Engineer: The starting design is a nanobody against small ribosomal subunit protein uS8 from Candidatus Liptonbacteria.

The target sequence is: MYYDTIIRIKNASAVGKEKVKIPFTKMDEAILNILSKFRYVKSITKKGRGIKRILDVELSYRENGQPRVSEIKFISKPQKRVYKSYSDLYSVRSGYGLGIISTPKGIMTVEDARKEKVGGEYLFQVW

The nanobody sequence is: QVKLEESGGGLVQAGGSLRLSCAASGSIFGIDSMGWFRQAPGKEREFVADIDLDEGFTYYADSVKGRFTIYRDNYKNTVYLQMNSLKPEDTAVYYCNAFEYDTEQDYWGQGTQVTVSS

How does it sit, numbering each chain sequentially rather than by an antibody scheme?

Analyst: Every structure and outcome here is computed, not measured. The binder covers a positively charged patch. Its Glu55 forms a salt bridge with target Arg8, Asp54 with Lys21, Asp102 with Lys47, Asp50 with Lys52, and Asp106 with Arg49 and Lys52. Binder Phe47, Phe57, Tyr59 and Tyr101 together cover target Pro23, Ile51 and Ile54. Each step is compared with the template, the best design so far.

Engineer: What does E55D do in CDR2?

Analyst: It is predicted to be severely damaging. Binder Glu55 pairs with target Arg8, lies against Lys21 and hydrogen-bonds to its backbone. Aspartate keeps the charge but is one carbon shorter, and the complex cannot be placed reliably. Reach may matter in this setting.

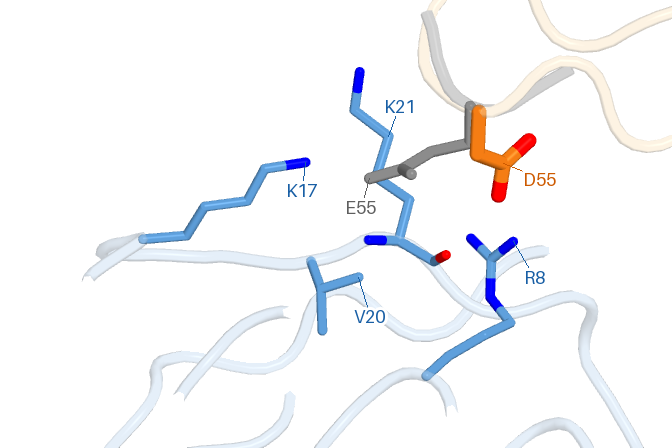
E55D (old side chain gray, new orange) is overlaid on the earlier pose, near target Arg8 and Lys21 (blue). Here and below, any dashes link polar atoms that lie close in one sampled model; the text goes by what most predictions agree on, which may be fewer bonds.

Engineer: What about Y59K in CDR2, with N97I and E104T in CDR3?

Analyst: The combination scores far below the template, with no dependable pose. In the template, binder Tyr59 rests on target Pro23 and Ile51, Asn97 hydrogen-bonds to Lys52, and Glu104 lies along Gly48 and Arg49. Adding a lysine and removing an acid could be unfavorable against a positive surface, but no single change can be blamed.

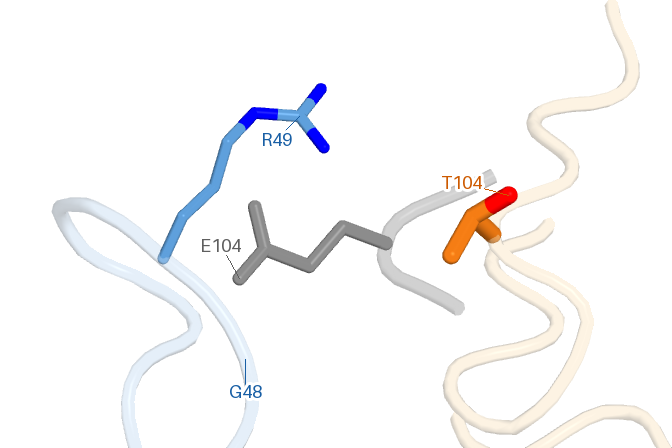
E104T is overlaid on the earlier pose beside target Gly48 and Arg49.

Engineer: And Y59Q alone?

Analyst: That is predicted to be advantageous, and it becomes the template. Binder Tyr59 touches target Pro23 and Ile51 and hydrogen-bonds to the Arg53 backbone. Gln59 stays against Ile51 and bonds to that residue's backbone instead, while binder Tyr101 leaves target Gly48. A slimmer, flexible amide may fit this loop better than a ring.

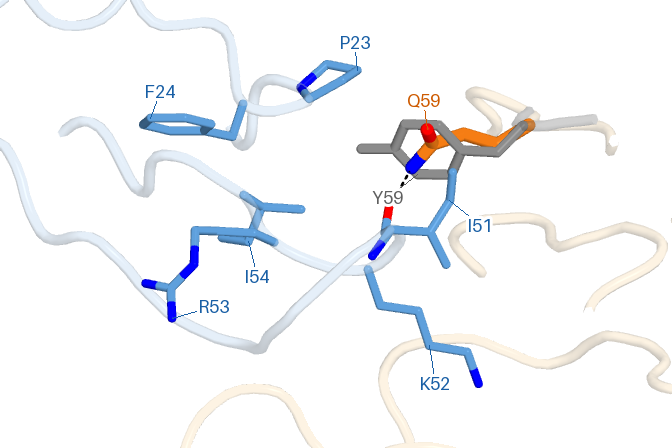
Y59Q is shown with target Pro23, Ile51 and Arg53.

Engineer: How does E55D fare on this template?

Analyst: Again it scores far below. Binder Glu55 now bridges to both target Arg8 and Lys17, touches Val20 and Lys21, and keeps its backbone hydrogen bond. The aspartate version has no trustworthy placement, so the longer acid still seems necessary with these neighbors.

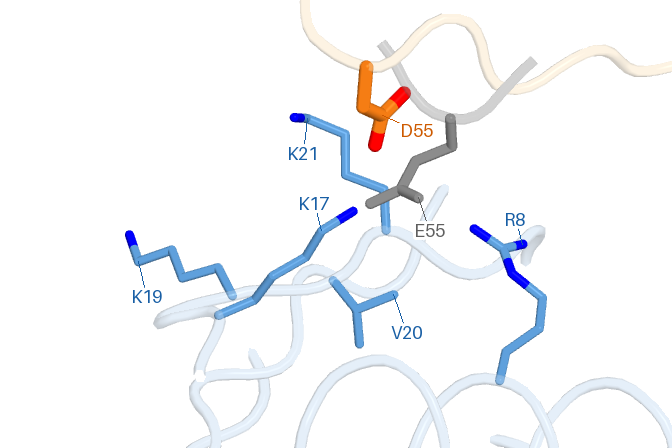
E55D is shown among target Arg8, Lys17, Val20 and Lys21.

Engineer: Suppose E55D comes with D52F in CDR2 and D106E in CDR3.

Analyst: Together they score above the template, and all three carry forward. Binder Asp52 only grazes target Lys21, whereas Phe52 lies against Lys21, Pro23 and Ile54, a surface that suits a nonpolar ring. Binder Phe57 gives up Lys21 and Ile54, and Asp55 keeps just the bridge to Arg8. Binder Asp32 replaces Asp54 as the partner of target Lys21, and framework Phe37 meets target Ile51. At binder position 106, the bridge to target Arg49 gives way to a faint contact with Lys52. The rearrangement may be what accommodates the shorter acid, though the credit belongs to the set.

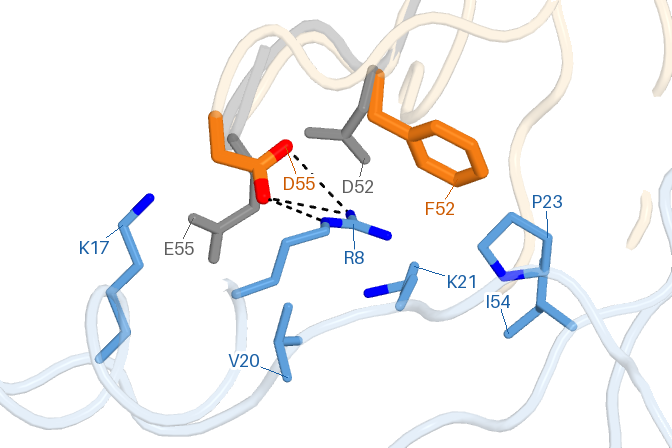
E55D and D52F are shown near target Arg8, Lys21, Pro23 and Ile54, with the old binder overlaid on the new pose.

Engineer: What happens with S33D in CDR1?

Analyst: The change is predicted to be advantageous and joins the template. Binder Ser33 hardly reaches target Lys52, while Asp33 forms a salt bridge with it, plausibly the source of the gain. Elsewhere, binder Asp102 gains a bridge to target Lys21 and Tyr101 lets go of Lys52. Framework Trp108 meets target Ile51 as Phe47 leaves it.

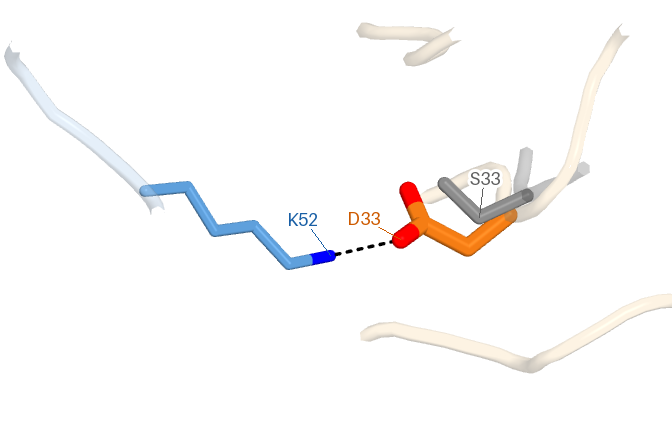
S33D is shown beside target Lys52.

Engineer: How about D54W in CDR2?

Analyst: It scores far below the template. Binder Asp54 only brushes target Arg8, Lys17 and Val20, yet with tryptophan the binding arrangement becomes uncertain. The large, rigid ring may be hard to fit there.

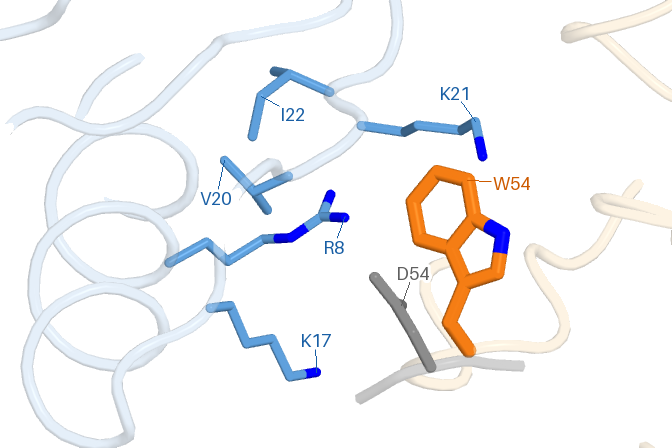
D54W is shown near target Arg8, Lys17 and Val20.

Engineer: And D54M?

Analyst: Methionine is predicted to be tolerated, scoring about level, so the template keeps Asp54. Binder Met54 turns those faint contacts into packing against target Lys17 and Val20, while binder Trp108 loses target Ile51. The charge at this position appears dispensable, and a flexible chain seems easier to house than tryptophan.

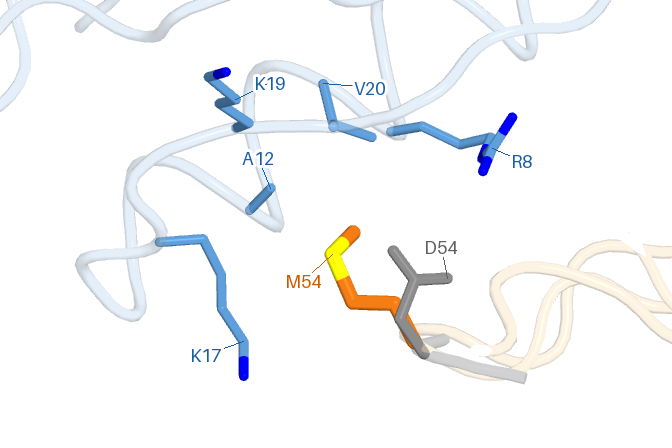
D54M is shown with target Lys17 and Val20.

Engineer: What do D55Y and F57W in CDR2 do with Y101L in CDR3?

Analyst: They are predicted to be heavily damaging, and no convincing complex emerges. The changes remove the acid facing target Arg8, enlarge the ring lying on target Asp4, Arg8 and Pro23, and take away the ring covering target Lys21, Lys47, Gly48 and Ile54. Any of these could be responsible.

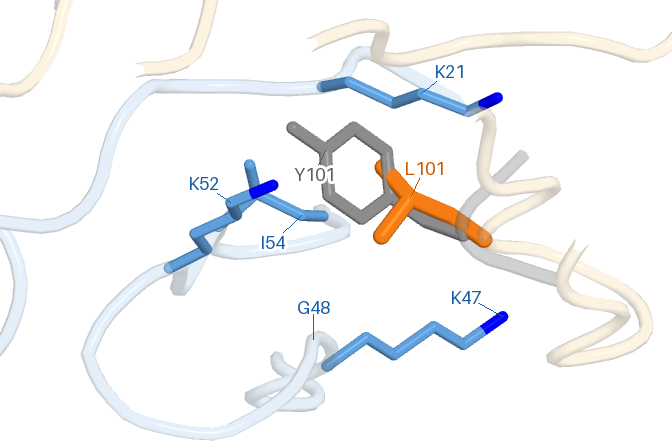
Y101L is shown among target Lys21, Lys47, Gly48 and Ile54.

Engineer: What about D32E in CDR1?

Analyst: It falls far below the template. Binder Asp32 both nestles against target Lys21 and pairs with its charge, and Glu32 keeps only the salt bridge. Binder Glu104 gains a backbone hydrogen bond to target Arg49, and Trp108 loses target Ile51. The extra carbon may spoil a close fit, though these modest differences do not fully explain so large a drop.

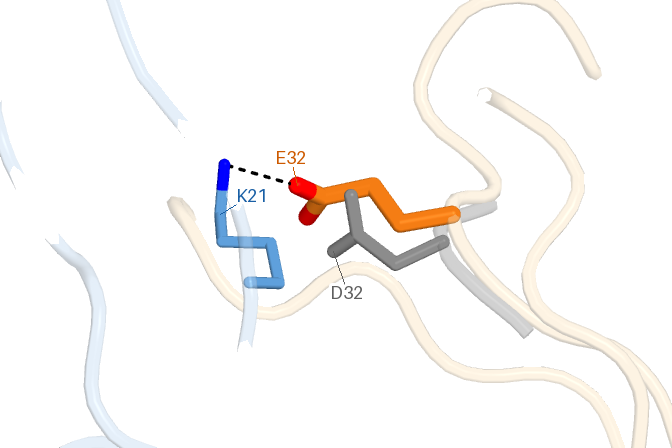
D32E is shown beside target Lys21.

Engineer: Take D32T, F57K and Y101E together, one in each CDR.

Analyst: That set is predicted to be severely damaging, leaving the pose unresolved. It removes the Asp32 charge that pairs with target Lys21 and swaps two interface rings for charged chains. In the template's pose, binder Lys57 would sit near target Arg8 and might be repelled, but the effects cannot be separated.

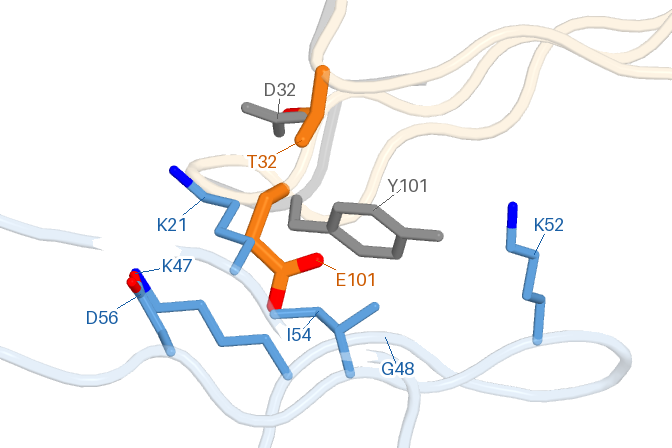
Y101E and D32T are overlaid on the earlier pose near target Lys21, Lys47 and Ile54.

Engineer: What if D55E restores the original glutamate?

Analyst: It scores far below the template. Binder Asp55 pairs with target Arg8, and with glutamate no reliable pose is found. Shortening this residue is damaging on the earlier templates, and lengthening it is damaging here. The preferred length evidently depends on the surrounding residues, perhaps including binder Phe52.

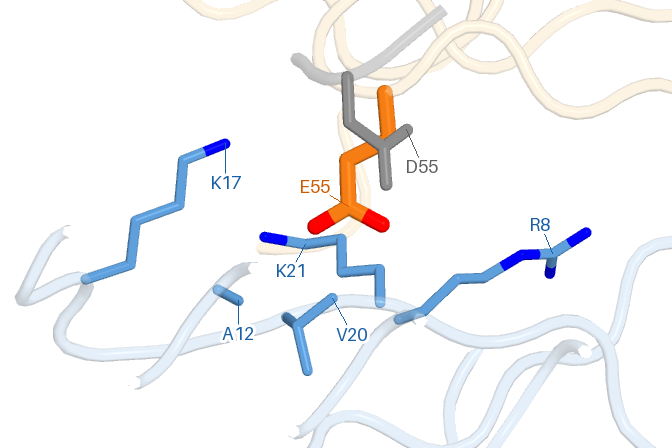
D55E is shown with target Arg8, Lys17 and Lys21.

Engineer: How does Q59F do in CDR2?

Analyst: It is predicted to be damaging. Binder Gln59 rests on target Pro23 in this template, whereas Phe59 holds no lasting contact. Binder Asp102 also loses its bridge to target Lys21, and Trp108 leaves target Ile51. As with tyrosine, a ring seems to suit this position less well than glutamine.

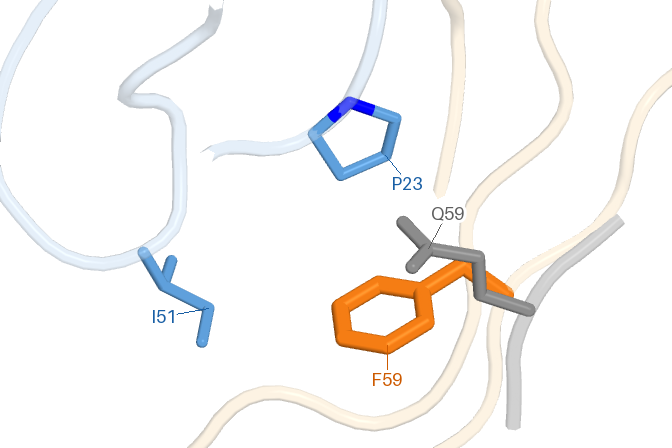
Q59F is shown near target Pro23 and Ile51.

Engineer: And D54E in CDR2?

Analyst: This scores below the template. Binder Glu54 reaches target Lys17, lying against it and forming a salt bridge that Asp54 lacks. The contacts do not explain the loss, and an added bridge is no guarantee of a better prediction.

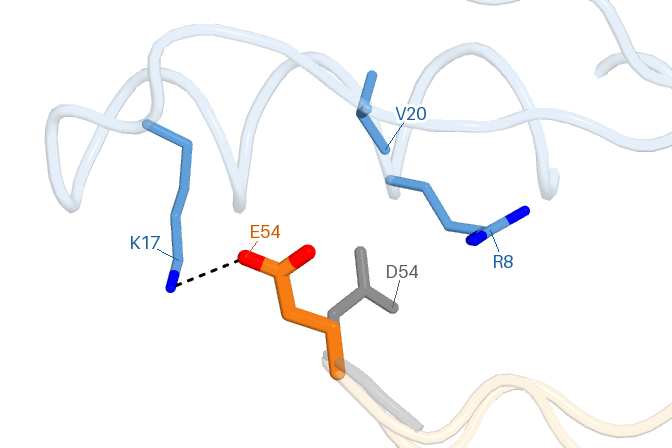
D54E is shown with target Arg8, Lys17 and Val20.

Engineer: What comes of D32G, F57W and E104Y, spread across the three CDRs?

Analyst: The trio is predicted to be strongly damaging, and the binder docks differently. Gly32 has no side chain to hold target Lys21. Binder Trp57 meets target Lys19 instead of Asp4, Arg8 and Pro23. Binder Tyr104 touches target Asp4 and hydrogen-bonds to Thr5, where Glu104 only skims Arg49. The new contacts belong to a lower-scoring arrangement that cannot be traced to one change.

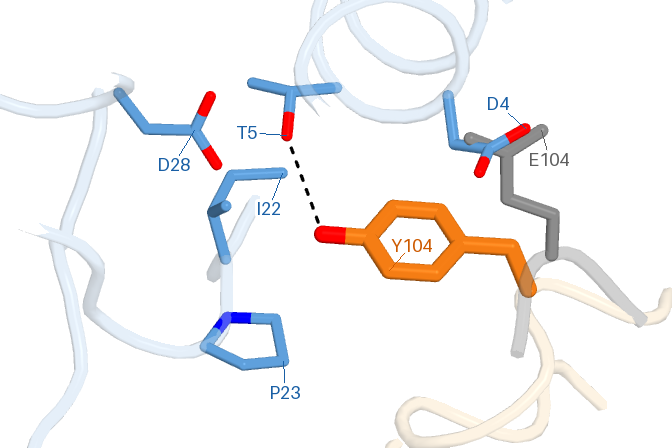
E104Y is shown near target Asp4 and Thr5, with the old binder overlaid on the new pose.

Engineer: What about G30R in CDR1, with D55E and Y101L?

Analyst: They score far below the template, and the pose shifts. Binder position 30 has no stable contact as either residue. Glu55 pairs with target Lys21 instead of Arg8, while binder Asp32 loses Lys21. Binder Leu101 keeps target Lys21, Lys47 and Ile54 but not Gly48. Binder Phe47 and Gln59 engage target Ile51 as Phe37 leaves it. D55E is damaging alone on this template, so the cost of the other two is unclear.

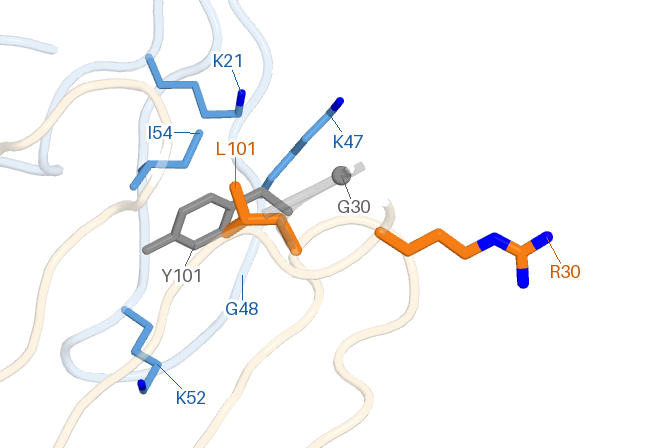
Y101L and G30R are shown with target Lys21, Lys47, Gly48 and Ile54.

Engineer: Which design is best overall?

Analyst: The template carrying S33D, D52F, E55D, Y59Q and D106E scores far above the start, with a confidently predicted interface.

Its sequence is: QVKLEESGGGLVQAGGSLRLSCAASGSIFGIDDMGWFRQAPGKEREFVADIFLDDGFTQYADSVKGRFTIYRDNYKNTVYLQMNSLKPEDTAVYYCNAFEYDTEQEYWGQGTQVTVSS

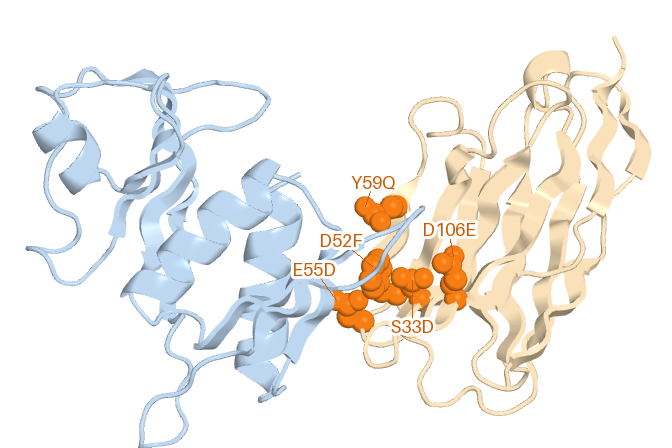
The final complex shows the target in pale blue, the binder in pale orange and the side chains that differ from the start as orange spheres.

Engineer: So what does this target want from a binder?

Analyst: The predictions favor well-placed acids around an aromatic center. Binder Asp32 pairs with target Lys21, Asp33 and Asp50 with Lys52, and Asp55 with Arg8. Binder Asp102 bridges target Lys21 and Lys47, despite lying near the like-charged Asp56. Binder Phe52, Phe57 and Tyr101 together cover target Pro23, Ile54 and the stem of Lys21, while Phe99 lies against target Lys52 and framework Phe37 and Trp108 meet target Ile51. The evidence for those rings comes from contacts and combined changes, so their individual worth is less certain.

On this template, the predictions favor glutamine over a ring at binder position 59 and accept aspartate or methionine at 54. They disfavor tryptophan or glutamate at 54, and lengthening the acids at 32 and 55, where the fit appears to matter as well as the charge.